# Reading a minibinder's interface with a DUF2383 protein

The binder covers a mostly helical surface on a DUF2383 domain-containing protein from Methylococcaceae, where methionines lie among acidic and basic side chains. The binder itself has 64 residues and forms two helices joined by a loop.

Target sequence: MRNFEQVKDVLDHGKALHDQIRNYYETLKQQADNSQIRLKMALDYLSRHEDEQKEMLERFEENARSAILDTWLQFAPSDHVEELLANAAPRPDMTVDEVVKMACAFDDALVTLYKEAAAEMDDPKARDVFNNLAEASEKEKQRIIRDTQQMLHEI

Starting binder sequence: MSEEKEEELLFALWYARIMIRRAARRARSSNSEKYKERYRSDIKFYASLYRAVLKLLKEMRAKQ

A model of the two together, with the target as the first chain:
Amino acid sequence: MRNFEQVKDVLDHGKALHDQIRNYYETLKQQADNSQIRLKMALDYLSRHEDEQKEMLERFEENARSAILDTWLQFAPSDHVEELLANAAPRPDMTVDEVVKMACAFDDALVTLYKEAAAEMDDPKARDVFNNLAEASEKEKQRIIRDTQQMLHEI
Amino acid sequence: MSEEKEEELLFALWYARIMIRRAARRARSSNSEKYKERYRSDIKFYASLYRAVLKLLKEMRAKQ
Repeated sequence: MRNFEQVKDVLDHGKALHDQIRNYYETLKQQADNSQIRLKMALDYLSRHEDEQKEMLERFEENARSAILDTWLQFAPSDHVEELLANAAPRPDMTVDEVVKMACAFDDALVTLYKEAAAEMDDPKARDVFNNLAEASEKEKQRIIRDTQQMLHEI
Repeated sequence: MSEEKEEELLFALWYARIMIRRAARRARSSNSEKYKERYRSDIKFYASLYRAVLKLLKEMRAKQ
């Protein structure tokens, strides 16, 4: 049942998940036919989004106090992101709507992960870290929906 | 058919503009030189994409 021992370990896991999600989008982008410009643009946007989320976590770890990062917890993370990736066979004929739905599902799984981590924290400052990450992930999901709607409708 | 191609080129122009603005905003707000360099590279990439797509669009319209 034990997996993660410190706040830093959960943040490192989050960064690894963003890398896996980005690789999924890059794979789809490479498989998509060159005539599918809108699909390739949406996947490029989503891939960049994952890099920015990873940057946010890296910057947080670089700037955070070691007392927060070293805070102990007993946390067995949900496998929701990994399950989504395992069940998401890349297809070159995916639609923009399908990839946006997958992006929202990934962000929802991250929200759940961070809320579960927050629920396991006794220290209020460490708990706030995960609650803030969950809130940020929800806000980024809403931004993805808004931006991809603009990509579909801007003509 | 040429109408569909024009619509796709117009989307590509819009996308390149959005990504330039996004990268410029990130470059200004980042305090990490690693990420600043990445965002500056993105600006150059999307600017060249914008110019290439604009050239194609002008050439397509001139052939009418």

Every structure and every effect on binding described here comes from computation, not experiment. Each variant is compared with the parent, meaning the best design up to that point. All mutations are in the binder.

## Y35K

Problem: Binder Tyr35, in the second helix, rests against target Glu55 and hydrogen-bonds to Glu58. A colleague expects Y35K to bind more poorly than the parent. Does the prediction agree?

Solution: Yes, predicted binding is weaker, and no reliable bound arrangement emerges. Lysine might seem suited to the glutamates, but target Arg59 is also nearby and may repel it.

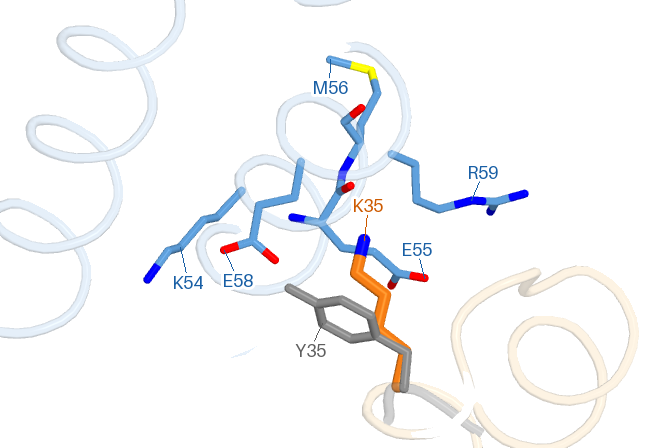
Y35K laid onto the parent's pose near target Glu55, Glu58 and Arg59, with the old side chain gray, the new one orange and target residues blue. Dashes in these pictures mark polar contacts in a single prediction; some don't hold up in repeat predictions, and the text doesn't count them.

## Y35R

Problem: Y35R puts arginine in place of the same tyrosine beside target Glu55 and Glu58. Determine whether predicted binding matches, exceeds or falls short of the parent's.

Solution: It falls short, again without a dependable pose. Both results suggest that a long, positive side chain suits this spot poorly, despite the neighboring acids.

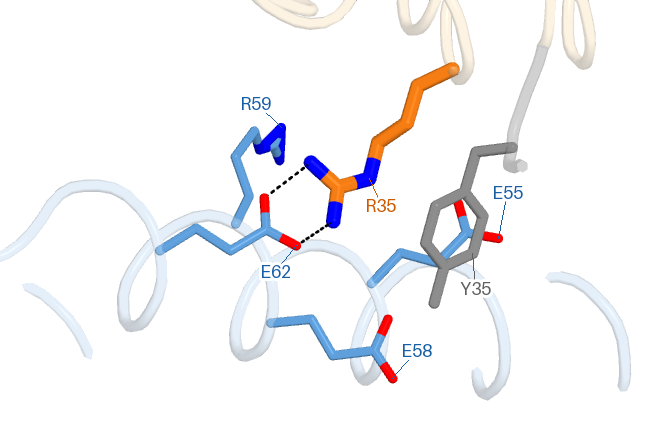
Y35R with target Glu55, Glu58, Arg59 and Glu62.

## F11K

Problem: Binder Phe11, in the first helix, lies against target Arg38, Met41 and Met151. Is F11K a predicted improvement?

Solution: No, it is a step backward, and the binder's placement becomes uncertain. Lysine probably pays for bringing a charge among the methionines and close to the target's positive Arg38.

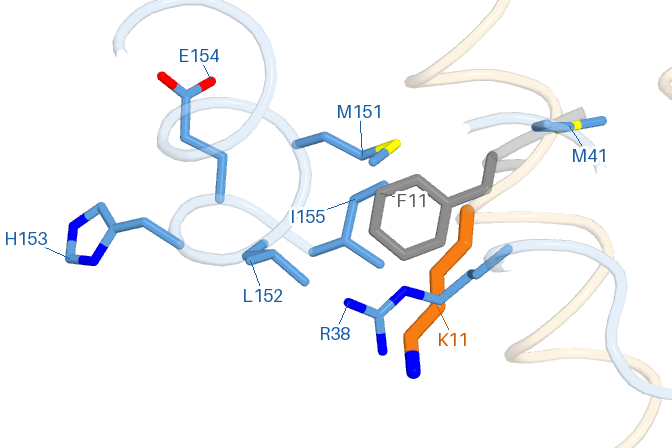
F11K with target Arg38, Met41 and Met151.

## F11A

Problem: F11A removes the ring that meets target Arg38, Met41 and Met151. What does it do to predicted binding?

Solution: Nothing notable, so the parent stays. Alanine only grazes target Arg38, Met41 and Ile155. The patch apparently tolerates a small nonpolar residue better than a positive one.

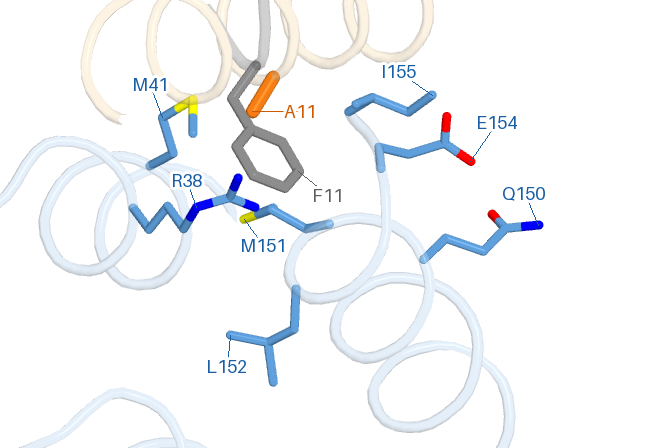
F11A with target Arg38, Met41, Met151 and Ile155.

## S29L

Problem: Binder Ser29, at the end of the first helix, brushes target Arg59. A colleague thinks S29L weakens binding. Is that the predicted result?

Solution: No, predicted binding is stronger, and S29L becomes the parent. Leucine makes no lasting target contact in this model, so contacts do not explain the gain. It may steady the helix, which serine favors less.

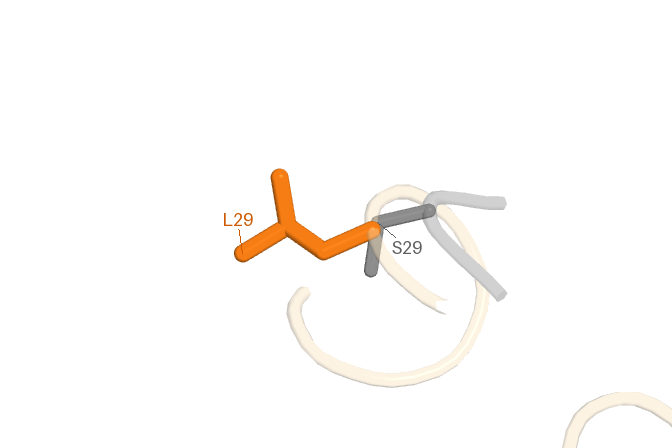
S29L, with no target residue close enough to draw.

## V53S

Problem: Binder Val53, in the second helix, has no persistent contact with the target. Determine how V53S compares with the parent in predicted binding.

Solution: It falls short, with no convincing bound pose. There is no interface contact to lose, so a plausible cause is that polar serine loosens the binder's own hydrophobic packing.

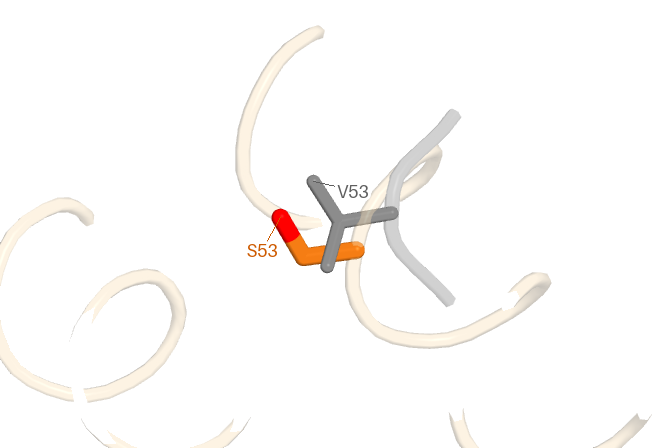
V53S, with no target residue near enough to be shown.

## E8D

Problem: Binder Glu8, early in the first helix, makes only glancing contact with target Ile37. Does E8D improve on the parent's predicted binding?

Solution: Yes, and it is carried forward. Asp8 forms a salt bridge with target Arg38, as does binder Glu7, while binder Glu7 and Phe11 settle against target Ile155. Binder Tyr15 loses hydrogen bonds to the target backbone, and binder Arg26 loses its salt bridge with target Glu52. The shorter acid seems to position its charge better for the arginine, outweighing those losses.

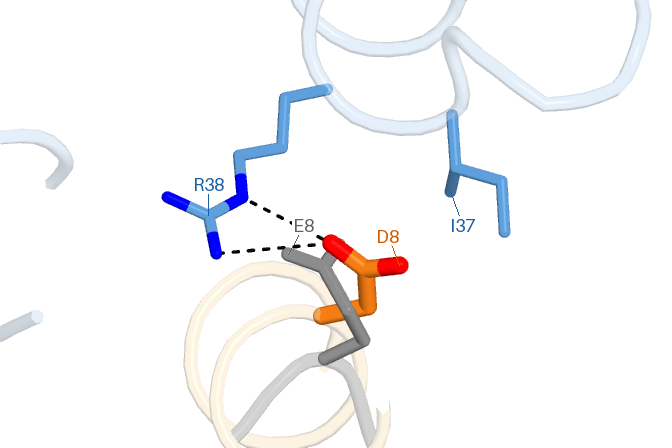
E8D with target Ile37 and Arg38.

## Y46F

Problem: Binder Tyr46, in the second helix, hydrogen-bonds to target Asp44 and Arg48. What effect is Y46F predicted to have?

Solution: It strengthens binding in the model and joins the parent. The hydroxyl and its hydrogen bonds are gone, and the ring lies against target Arg48. Aromatic rings pair well with arginine, and the hydroxyl's bonds may not have repaid the cost of shedding water.

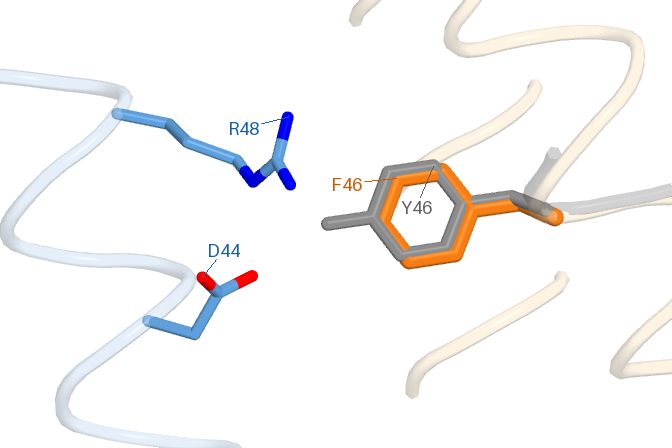
Y46F with target Asp44 and Arg48.

## Y39R

Problem: Binder Tyr39, in the second helix, leans on target Glu52 and Glu55 and hydrogen-bonds to the latter. A colleague expects poorer binding from Y39R. Does the model support that?

Solution: Yes, predicted binding is far weaker. Arginine holds no steady target contact. Binder Tyr35 shifts its hydrogen bond from target Glu58 to Glu55, and binder Asp42 loses its salt bridge with target Arg48. The ring probably supplies a fit that opposite charge cannot replace.

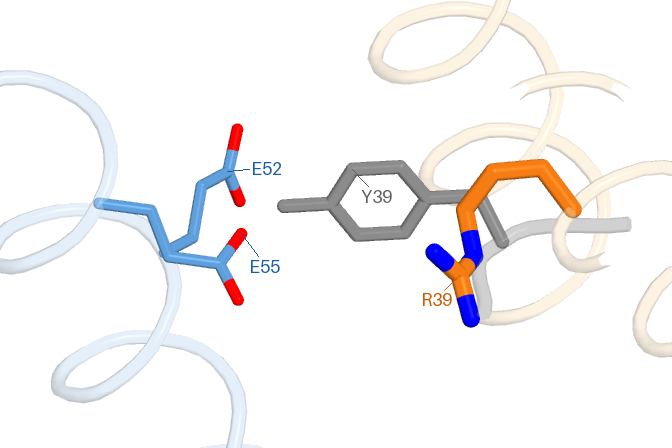
Y39R with target Glu52 and Glu55.

## W14V

Problem: Binder Trp14, in the first helix, touches and hydrogen-bonds to target Glu154. Determine whether W14V retains, exceeds or falls short of the parent's predicted binding.

Solution: It exceeds it, making this the new parent. Valine nestles against target Gln150, Met151 and Glu154. Binder Arg22 gains hydrogen bonds to target Tyr45 and His49, though it also nears the like-charged Arg143, and binder Arg21 loses its hydrogen bond to target Gln150. The smaller side chain may let the helix seat more snugly.

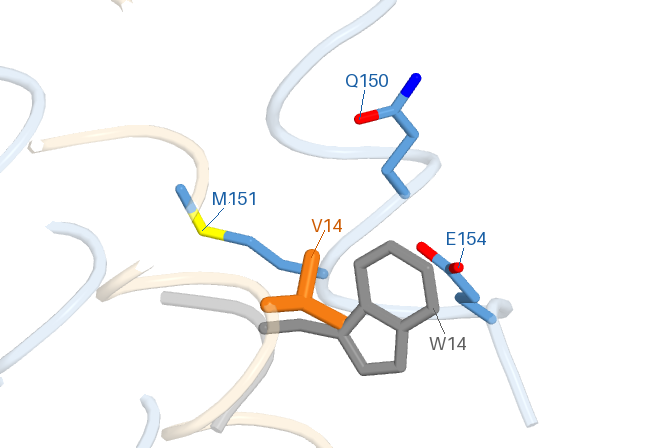
W14V with target Gln150, Met151 and Glu154.

## E7K

Problem: Binder Glu7, in the first helix, forms a salt bridge with target Arg38. Is the charge reversal E7K a predicted improvement?

Solution: No, it is on par and is not kept. Lysine only skims target Arg38 and Ile155, but binder Glu4 takes up a salt bridge with that arginine, which may compensate. Farther away, binder Leu29 loses a backbone hydrogen bond to target Arg59, and binder Tyr39 no longer rests on target Glu55.

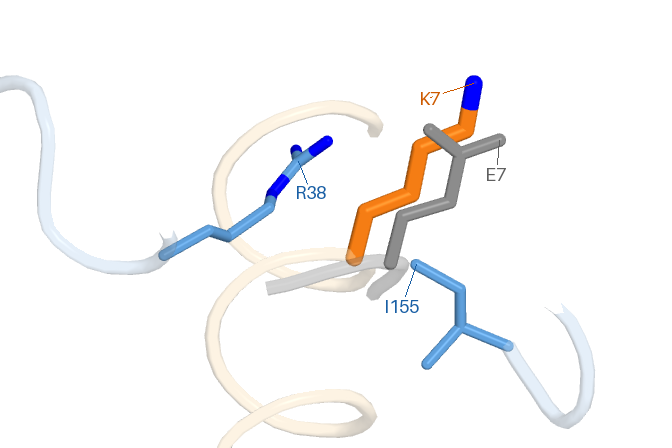
E7K with target Arg38 and Ile155.

## F46E

Problem: The ring of binder Phe46 rests on target Arg48. What does F46E do to predicted binding?

Solution: It weakens it greatly, even though glutamate forms a salt bridge with target Arg48. Some contacts appear elsewhere, but hydrogen bonds from binder Arg22, Leu29 and Ser30 to target His49, Arg59 and Glu55, respectively, disappear. The salt bridge seems a poor substitute for the ring, and nearby target Asp44 may repel the acid.

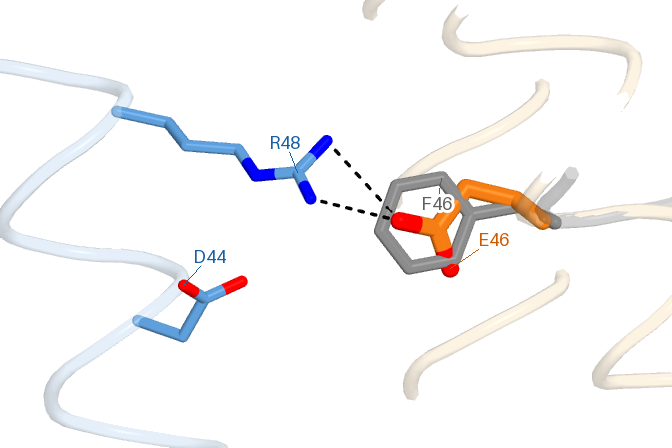
F46E with target Asp44 and Arg48.

## Y15Q

Problem: Binder Tyr15, in the first helix, sits against target Met41, Asp44 and Met151 and hydrogen-bonds to Asp44. A colleague thinks Y15Q binds less well. Is that borne out computationally?

Solution: Yes, predicted binding drops sharply, and no trustworthy pose is found. Glutamine can form hydrogen bonds, but it probably cannot cover the methionines as a broad ring does.

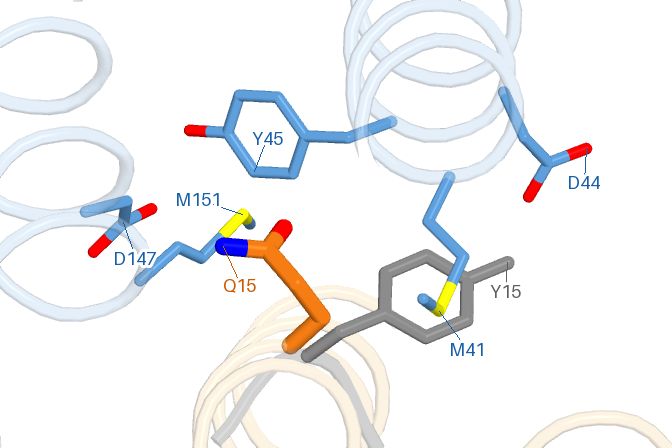
Y15Q laid onto the parent's pose near target Met41, Asp44, Tyr45 and Met151.

## Y15F

Problem: Y15F removes the hydroxyl that links binder Tyr15 to target Asp44. Determine where its predicted binding stands relative to the parent's.

Solution: It stays about level, and the parent is unchanged. Phenylalanine still meets target Met41, Asp44 and Met151 and adds Tyr45, with some contacts shifting elsewhere. Together with Y15Q, this suggests that the ring matters more than the hydrogen bond.

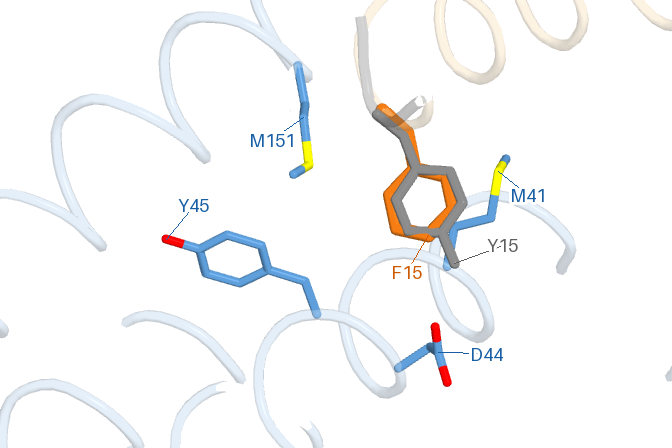
Y15F with target Met41, Asp44, Tyr45 and Met151.

## N31Q

Problem: Binder Asn31, in the loop, lightly touches target Arg59 and Asn63. Is N31Q a predicted step forward?

Solution: No, it is on par and is set aside. Glutamine makes the same faint contacts, so lengthening an amide at this edge appears to change little.

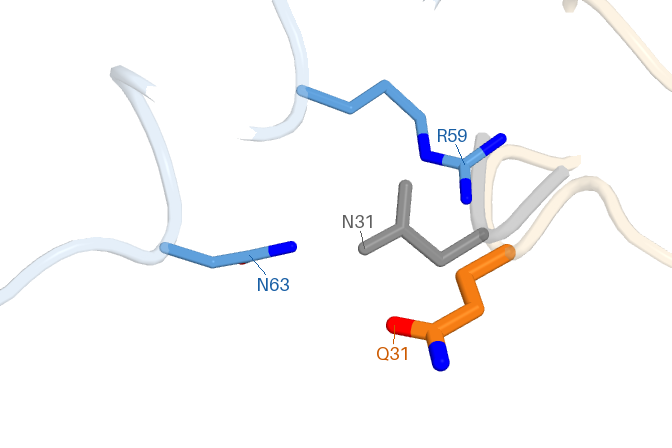
N31Q with target Arg59 and Asn63.

## Y35T

Problem: Binder Tyr35 still lies on target Glu55 and hydrogen-bonds to Glu58. What is Y35T predicted to do?

Solution: Binding holds steady in the model, and the parent stays. Threonine merely brushes target Arg59, and several contacts elsewhere lapse, including binder Ser30's hydrogen bond to target Glu55. The tyrosine thus looks dispensable. Although Y35K and Y35R had an earlier parent, their setbacks more likely reflect the long, positive side chains than the missing ring.

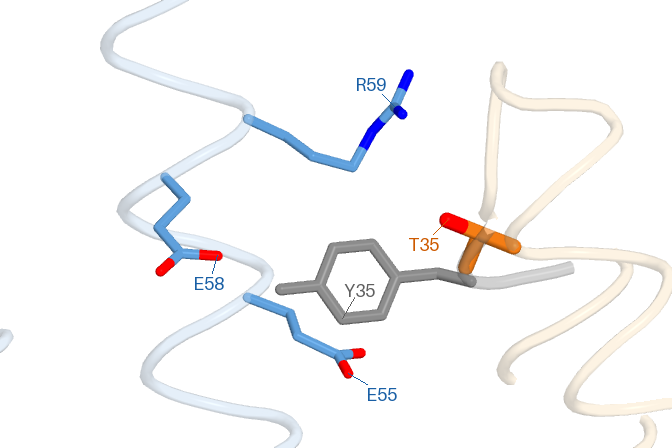
Y35T with target Glu55, Glu58 and Arg59.

## R21H

Problem: Binder Arg21, in the first helix, just reaches target Gln150. A colleague suspects that R21H binds more poorly. Does the prediction concur?

Solution: No, predicted binding is comparable, and the mutation is not adopted. Histidine has no stable target contact, suggesting that the arginine contributes little. Near the loop, target Arg59 trades its hydrogen bond with binder Leu29 for contact with binder Ser32.

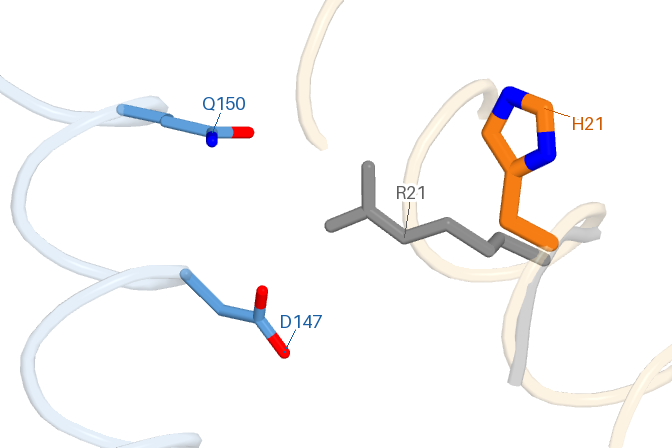
R21H with target Asp147 and Gln150.

## L29Y

Problem: In the current parent, binder Leu29 hydrogen-bonds to target Arg59 through its backbone. Determine whether L29Y keeps, surpasses or falls below the parent's predicted binding.

Solution: It keeps about the same level, so leucine remains. Tyrosine makes no consistent target contact. Neither the backbone bond nor leucine's exact shape seems essential.

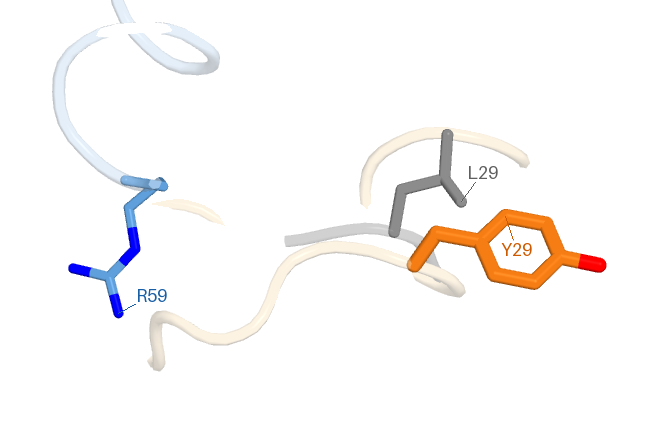
L29Y with target Arg59.

## F46V

Problem: F46V puts a small, branched side chain where binder Phe46 meets target Arg48. Is it a predicted improvement?

Solution: No, it is a large step backward. Valine has no sustained contact with the target and is probably too short to reach Arg48. Hydrophobic character alone appears insufficient here.

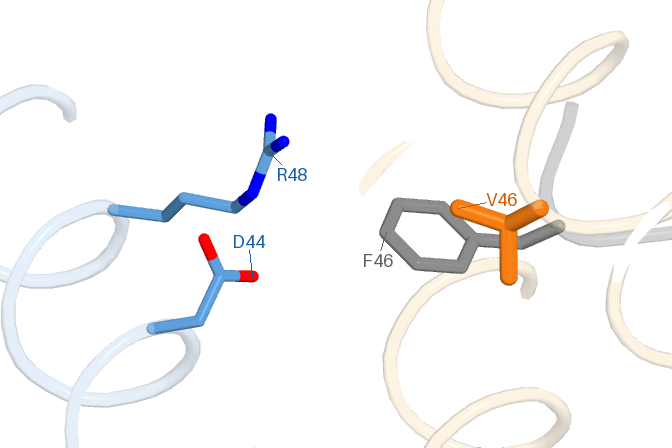
F46V with target Asp44 and Arg48.

## The resulting design

The best design is E8D/W14V/S29L/Y46F. It is predicted to bind far better than the starting binder, with a confidently modelled interface.

Final binder sequence: MSEEKEEDLLFALVYARIMIRRAARRARLSNSEKYKERYRSDIKFFASLYRAVLKLLKEMRAKQ

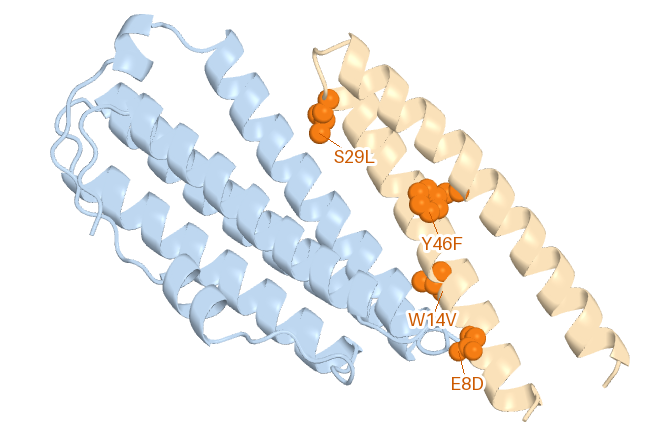
The whole final complex, with the target pale blue, the binder pale orange and side chains that differ from the start as orange spheres.

## What this target wants from a binder

The predictions favor aromatic rings at binder positions 15, 39 and 46. Tyrosine or phenylalanine at 15 covers target Met41 and Met151, tyrosine at 39 lies across target Glu52 and Glu55, and phenylalanine at 46 meets target Arg48. Every non-aromatic replacement tried at these positions causes a large predicted loss, even when its charge complements the target.

Around these anchors, the models prefer aspartate at binder position 8 facing target Arg38, compact valine at 14 beside target Met151, and leucine or tyrosine at 29. Binder Arg22 and Asp42 also make salt bridges in the final model, but neither is tested by mutation. Binder positions 7, 21 and 31 accept the changes tried, as do 11 with alanine and 35 with threonine.

The predictions argue against lysine at binder position 11, lysine or arginine at 35, and serine in place of the binder's Val53, which probably supports the fold. On this surface, they favor preserving a well-seated ring over trading it for a possible salt bridge.